Client: The target is a peroxiredoxin from the candidate bacterial phyla: MSGGAGVSGEAGSVPDTAPVVVLISADPRRSHRANEAMRIGLGVVAGENDVTFVLTGPGVHLLDADTDELVDGDDIARFRANLRALGIPFHVEADAIPSDADWNADRHEVVPITRERIAELVRQGRRFLAF

The starting design is a 73-residue minibinder: MDKFDYSAIRIIFGDEVSDELFKELVNELAKKPGATFKEFLEFVANQLEKLLKEGKVDDDAKYMVEILREALQ

The two are predicted to dock like this:
Amino acid sequence: MSGGAGVSGEAGSVPDTAPVVVLISADPRRSHRANEAMRIGLGVVAGENDVTFVLTGPGVHLLDADTDELVDGDDIARFRANLRALGIPFHVEADAIPSDADWNADRHEVVPITRERIAELVRQGRRFLAF
Amino acid sequence: MDKFDYSAIRIIFGDEVSDELFKELVNELAKKPGATFKEFLEFVANQLEKLLKEGKVDDDAKYMVEILREALQ
């Protein structure tokens, strides 16, 4: 089974091969939906699709180091470890990043993103999941 | 009629609410052949905002409404 043939070299268009955007606003301190988003997003990765995880608003708390304070925190910790092993970063709304030292103390890779850029990703209109 | 592919778009804010919202979106789009993606986003934003005001979805849905509204600009 060959699975590694990427679509490299294609830029600027919105083809069927565009990454699936998993957009997470759900607060994992109060809701299981952030964990559900991680589980579904990993399923998309397993299906050999490129995935972009975007954390906005309270969804940024998926990267809190104290997962005992998160709903389904053991699952979240496991899914974060799987994404790290795969080299997949989190795109995080810059203005939503808390100043708390606990936030992302585990040093998951973060790519800051503006709300305007998040809206542009949604506007592209092909493949996104919103939680 | 060019079909709008809903399979790549999911909006999940609660088990019951997400299913109801998706069914309503499909029903509304079936009434308006040729509905645009922008009209789809506007309907979703309006429905999420309504559900938020009615207390039927978590308060964090407001952040998604804001993003959808900005995407509509």
């Amino acid at each position: 089974m060959s699975g590694g043939a990427g679509v490299s070299g294609e830029a600027g268009s919105v083809p069927d091969t565009a990454p699936v955007v998993v957009l997470i606003s759900a607060d994992p301190r109060r809701s299981h939906r952030a964990n559900e988003a991680m589980r579904i997003g990993l399923g998309v990765v397993a299906g050999e699709n490129d995935v972009t995880f975007v954390l906005t608003g309270p969804g940024v708390h998926l990267l809190d180091a104290d997962t005992d304070e998160l709903v389904d925190g053991d699952d979240i910790a496991r899914f974060r470890a799987n994404l790290r092993a795969l080299g997949i970063p989190f795109h995080v709304e810059a203005d939503a990043i808390p100043s708390d030292a606990d936030w992302n103390a585990d040093r998951h890779e973060v790519v800051p993103i503006t709300r305007e850029r998040i809206a542009e990703l949604v506007r592209q209109g092909r493949r996104f999941l919103a939680f | 009629m060019d079909k709008f592919d809903y399979s790549a778009i999911r909006i999940i804010f609660g088990d019951e609410v997400s299913d109801e919202l998706f069914k309503e979106l499909v029903n509304e789009l079936a009434k308006k052949p040729g509905a645009t993606f922008k009209e789809f986003l506007e309907f979703v934003a309006n429905q999420l905002e309504k559900l938020l005001k009615e207390g039927k979805v978590d308060d964090d849905a407001k952040y998604m409404v804001e993003i959808l509204r900005e995407a509509l600009q």

What is the site like?

Consultant: It combines a largely hydrophobic patch, including target Leu23, Ile118, Val122 and Phe128, with polar loops and several arginines. The binder meets it with its first, third and fourth helices. Every structure and outcome here is computed, not measured, and may be mistaken. Each candidate is compared with the parent, the best design so far.

Client: What happens with glycine 14 to glutamine plus tyrosine 63 to glutamate?

Consultant: The pair scores far below the parent, with no reliable placement on the target. Binder Gly14 only grazes target Arg33, while Tyr63 rests against target Gly57 and Pro58. Losing that ring may be costly, but either mutation could be responsible.

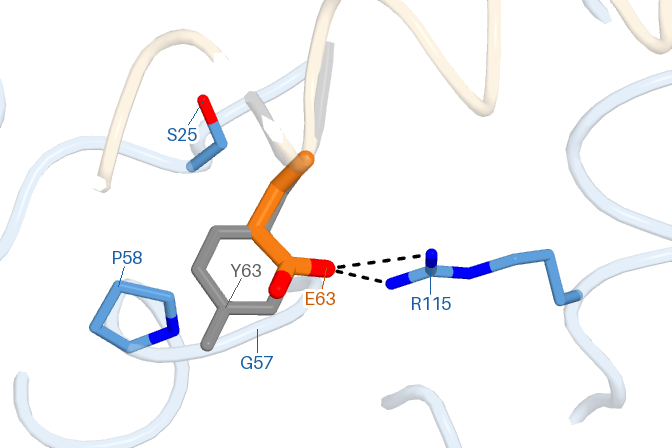
Tyrosine 63 to glutamate near target Gly57 and Pro58, with the old side chain gray, the new one orange and target residues blue. The close-ups each come from a single predicted structure, whose polar contacts are dashed; some don't hold up in repeat predictions, and the text doesn't count them.

Client: And glutamate 70 to asparagine, in the fourth helix?

Consultant: The calculation disfavors it. Binder Glu70 lies against target Ala119, and its backbone hydrogen-bonds to target Arg123. The candidate's position is uncertain; asparagine, a poor helix former, may unsettle this turn.

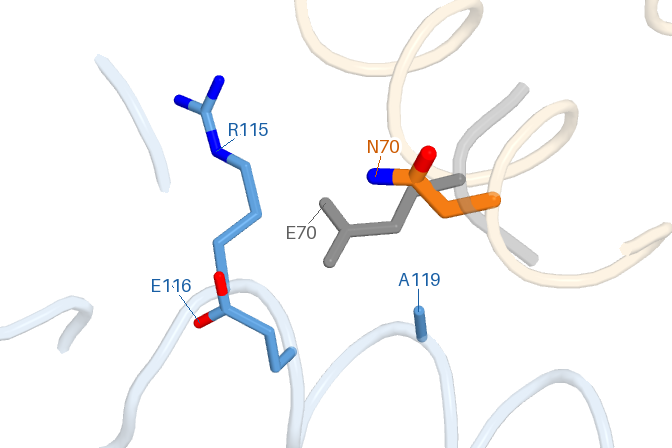
Glutamate 70 to asparagine, with target Arg115, Glu116 and Ala119.

Client: What about glutamate 70 to glutamine with alanine 71 to serine?

Consultant: This scores below the parent and has no dependable pose. Binder Ala71 sits against target Ala119 and Val122, where a hydroxyl may be unwelcome, though the charge lost at 70 could also matter.

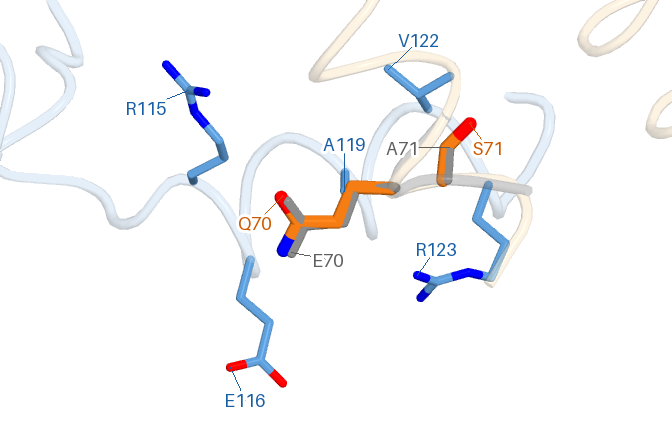
Glutamate 70 to glutamine and alanine 71 to serine, with target Ala119, Val122 and Arg123.

Client: Alanine 71 to phenylalanine?

Consultant: It is strongly disfavored. No convincing complex emerges, and I infer that the space beside target Ala119 and Val122 holds a methyl group but not a ring.

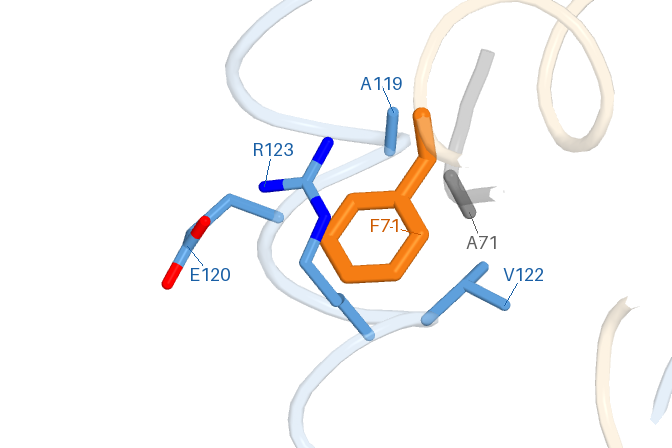
Alanine 71 to phenylalanine, laid onto the parent's pose, with target Ala119, Val122 and Arg123.

Client: In the first helix, how does alanine 8 to lysine fare with phenylalanine 13 to aspartate?

Consultant: Together they score far below the parent, and the docking becomes unreliable. Binder Ala8 touches target Arg127, which might repel a lysine. Binder Phe13 bonds to target Arg33 through its backbone, and replacing its ring with a charge could disturb the local fold. The effects can't be separated.

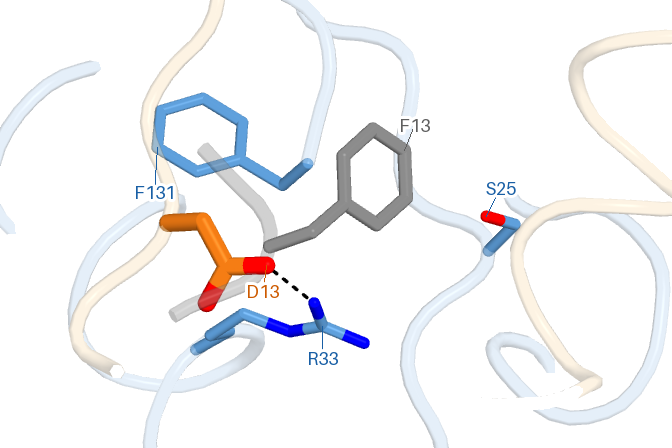
Phenylalanine 13 to aspartate, with target Ser25, Arg33 and Phe131.

Client: Isoleucine 67 to leucine?

Consultant: That is disfavored by the calculation. Binder Ile67 nestles against target Leu23, Arg115 and Ile118, whereas leucine gives no trustworthy pose. The two are equally large and similarly greasy, so the branching pattern probably matters.

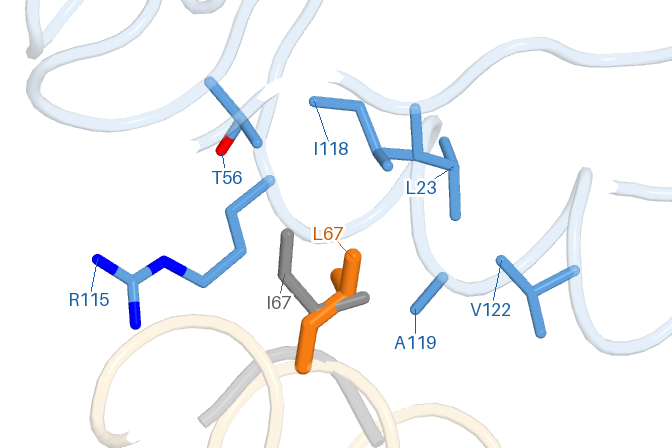
Isoleucine 67 to leucine, with target Leu23, Arg115 and Ile118.

Client: And isoleucine 67 to glutamine?

Consultant: It also scores below the parent, again without a settled placement. Glutamine lacks the branched shape and would bring a polar amide to target Leu23 and Ile118, which plausibly explains it.

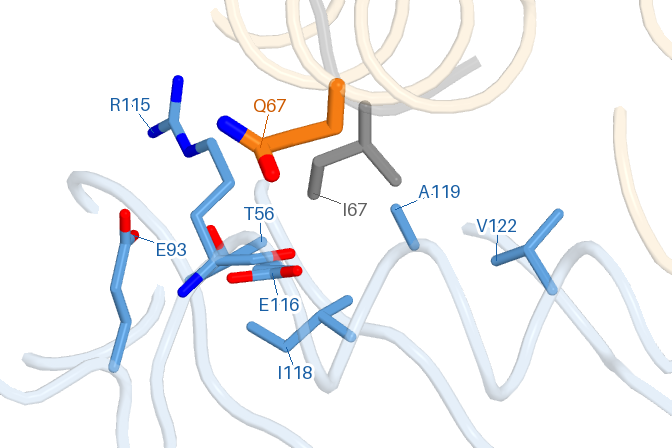
Isoleucine 67 to glutamine, laid onto the parent's pose, with target Arg115, Ile118 and Val122.

Client: What does aspartate 60 to leucine do?

Consultant: The calculation disfavors it heavily. Binder Asp60 lies on target Ser25 and Ala26, hydrogen-bonds to the backbone of target Asp27 and forms a salt bridge with target Arg33. Leucine's side chain can make neither polar link, which likely explains why no firm pose is found.

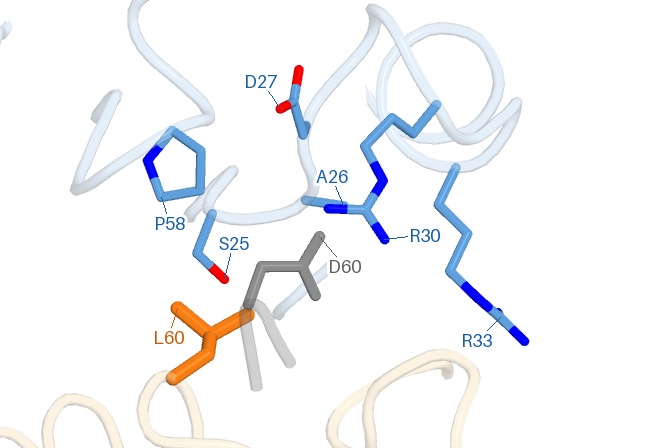
Aspartate 60 to leucine, with target Ser25, Ala26, Asp27 and Arg33.

Client: Phenylalanine 37 to histidine, together with glutamate 70 to leucine?

Consultant: This candidate scores above the parent and takes its place. In the third helix, binder Phe37 lies against target Arg123, Gly125 and Phe128; histidine keeps the Arg123 contact and hydrogen-bonds to the backbone of Val122 and Gly125. Binder Leu70 retains the old contacts and adds target Arg115 and Glu116. Meanwhile binder Ala8 and Arg10 lose contacts with the target strand from Arg127 to Leu129. A polar ring plausibly suits exposed backbone, but neither mutation can take sole credit.

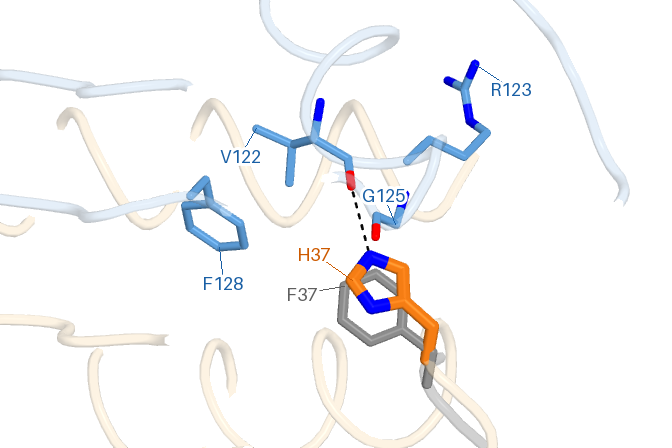
Phenylalanine 37 to histidine, with target Val122, Arg123, Gly125 and Phe128.

Client: From there, leucine 70 to isoleucine?

Consultant: It scores about level, so leucine stays. Isoleucine still touches target Arg115 and Ala119 but gives up Glu116 and the backbone bond to Arg123, suggesting those two contacts are dispensable.

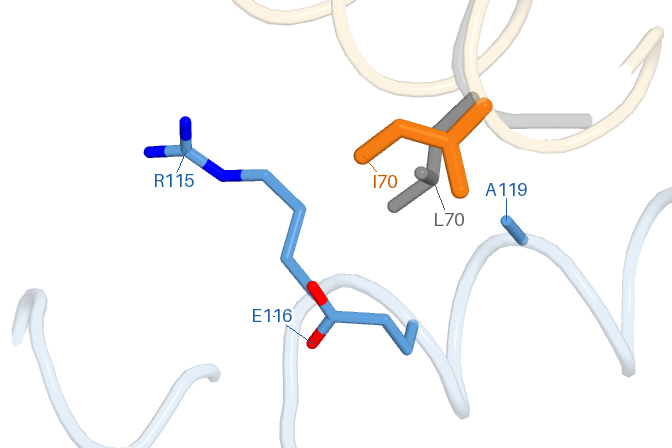
Leucine 70 to isoleucine, with target Arg115, Glu116 and Ala119.

Client: Phenylalanine 13 to tyrosine?

Consultant: The calculation has no real preference, and the parent stands. Binder Phe13 now only brushes target Arg33, while tyrosine settles against both Arg33 and Phe131. Binder Ile9 and Ile12 also gain contacts, yet the extra touching brings no predicted benefit.

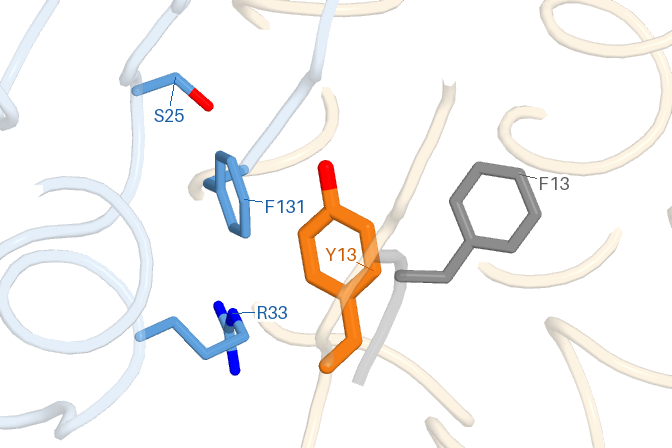
Phenylalanine 13 to tyrosine, with target Arg33 and Phe131.

Client: How about isoleucine 12 to tyrosine with isoleucine 67 to glutamate?

Consultant: That scores far below the parent, with no credible pose. Binder Ile12 contacts target Arg33 and Phe131 and pairs backbones with Ala130; tyrosine may crowd it. Glutamate at 67 would put a charge against target Ile118. That suspicion fits the other substitutions at 67, but the blame may be shared.

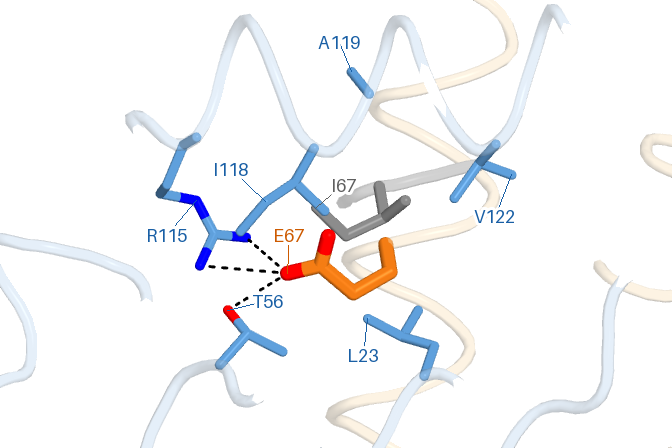
Isoleucine 67 to glutamate, with target Leu23, Arg115 and Ile118.

Client: Phenylalanine 13 to leucine?

Consultant: It scores about the same and isn't kept. Both side chains merely skim target Arg33, so this position seems to accept various bulky, uncharged residues.

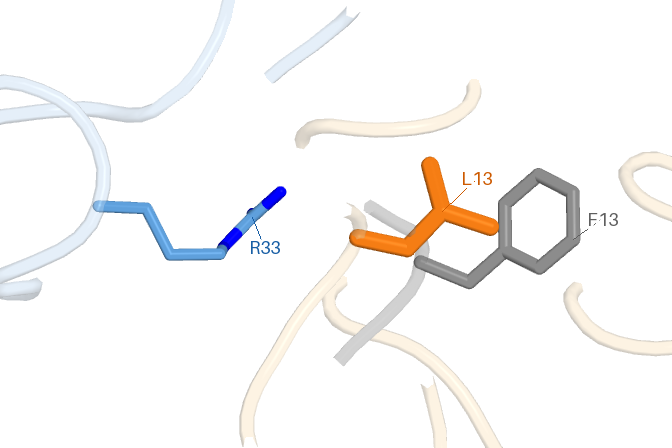
Phenylalanine 13 to leucine, with target Arg33.

Client: Alanine 61 to asparagine, in the fourth helix?

Consultant: The calculation favors it, making this the parent. Binder Ala61 has no consistent target contact, and asparagine just reaches target Ser25. Elsewhere, the backbones of binder Ile11 and Ile12 gain hydrogen bonds to target Arg33, and binder Ile67 regains target Leu23. The benefit may come from a small shift in seating.

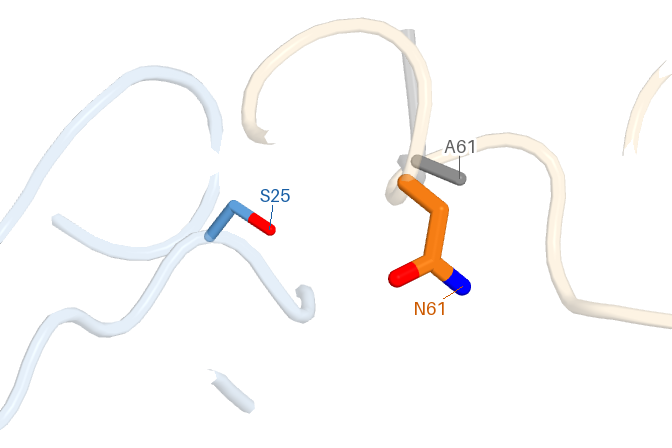
Alanine 61 to asparagine, with target Ser25.

Client: Methionine 64 to threonine?

Consultant: It scores above the parent and is carried forward. Binder Met64 leans on target Leu23 and Ala130. Threonine lets go of Ala130, keeps Leu23 and hydrogen-bonds to target Ser25; its methyl and hydroxyl seem suited to this border between greasy and polar surface. Binder Asp2 also gains a salt bridge with target Arg127, binder Phe4 meets target Leu129, and binder Glu16 meets target Arg33.

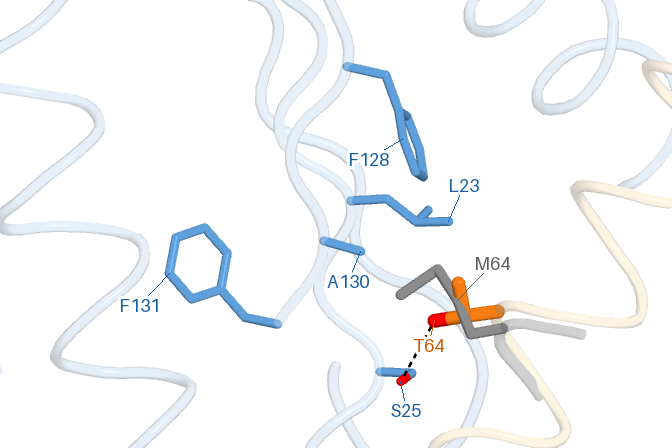
Methionine 64 to threonine, with target Leu23, Ser25 and Ala130.

Client: In the second helix, phenylalanine 22 to valine with lysine 23 to aspartate?

Consultant: The pair is favored, and both mutations join the parent. Neither position holds a steady contact with the target, before or after. Binder Ile12 picks up target Leu129, but the contacts don't really explain the result.

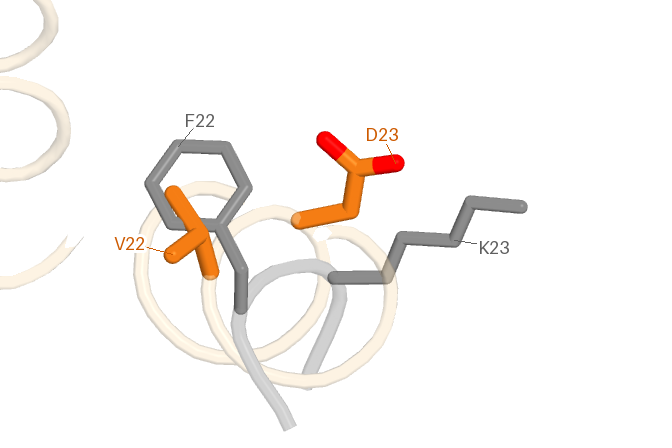
Phenylalanine 22 to valine and lysine 23 to aspartate, with no target residue close enough to draw.

Client: What if we take leucine 70 to glutamate, the original residue?

Consultant: The calculation is roughly indifferent, so Leu70 remains. Leucine here touches target Arg115, and glutamate touches Ala119 instead. This hints that His37 drives the earlier paired gain, although the rest of the binder has changed since.

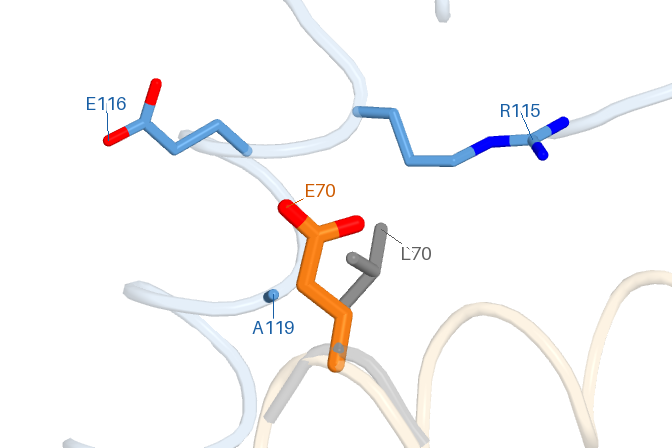
Leucine 70 to glutamate, with target Arg115, Glu116 and Ala119.

Client: Isoleucine 12 to serine plus glutamate 16 to glycine?

Consultant: This is strongly disfavored by the calculation. Binder Ile12 covers target Phe128, Leu129 and Ala130. Serine keeps the backbone bond to target Arg33, hydrogen-bonds to Glu36 and the Ala130 backbone, and touches Phe131, but loses that hydrophobic cover. Glycine drops Glu16's faint contact with target Arg33 and may loosen the helix. Binder Arg10 gains strand contacts, while Asp2 loses its salt bridge and Phe4 leaves target Val20 and Arg127. The new bonds apparently can't offset the losses, whichever mutation causes them.

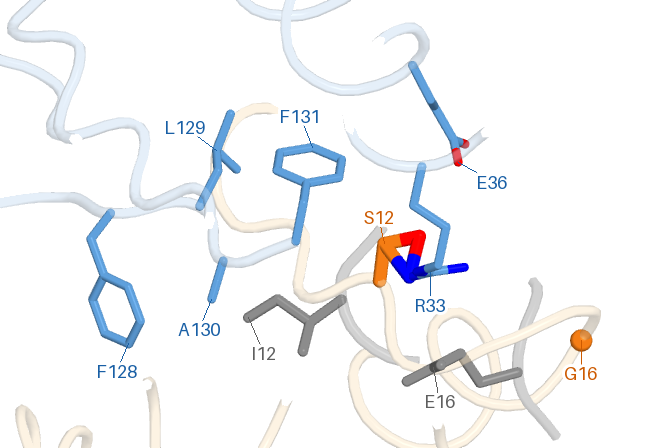
Isoleucine 12 to serine and glutamate 16 to glycine, with target Arg33, Glu36, Leu129 and Ala130.

Client: Which design comes out best?

Consultant: The one carrying Val22, Asp23, His37, Asn61, Thr64 and Leu70. It scores far above the starting design, and its interface is predicted with confidence.

Its sequence is: MDKFDYSAIRIIFGDEVSDELVDELVNELAKKPGATHKEFLEFVANQLEKLLKEGKVDDDNKYTVEILRLALQ

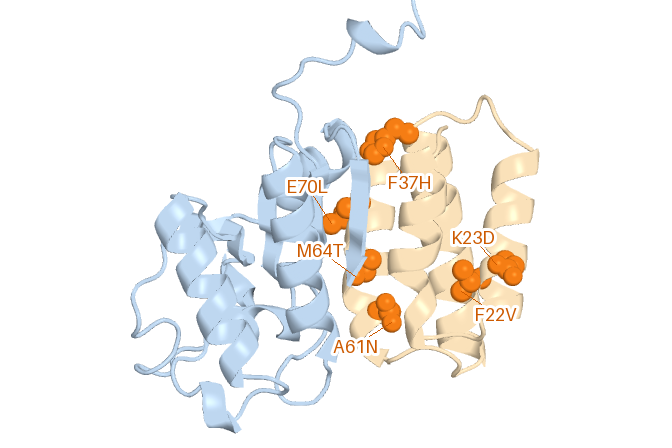
The final complex, target pale blue and binder pale orange, with side chains that differ from the start as orange spheres.

Client: So what does this target want from a binder?

Consultant: The predictions favor a closely fitted hydrophobic center: isoleucine at binder 67 against target Leu23 and Ile118, and a small alanine at 71 against target Ala119 and Val122. In the final model, binder Phe40, Leu41 and Leu68 cover target Phe128, binder Phe4, Ile11 and Ile12 line the target strand around Leu129, and binder Tyr63 rests on target Pro58.

Around that center, they favor well-placed polar groups: aspartate at binder 60 for the target's Ser25 to Asp27 loop and a nearby arginine, now Arg30; threonine at 64 and asparagine at 61 beside target Ser25; and probably histidine at 37 for the target's Val122 backbone. Binder Asp2, Asp15, Asp58 and Glu66 pair with target arginines, though none is tested by mutation.

Binder positions 13 and 70 allow some variety. The predictions argue against reshaping Ile67, enlarging Ala71, making Asp60 hydrophobic or putting asparagine at 70, and, less certainly, against replacing Ile12 or Tyr63.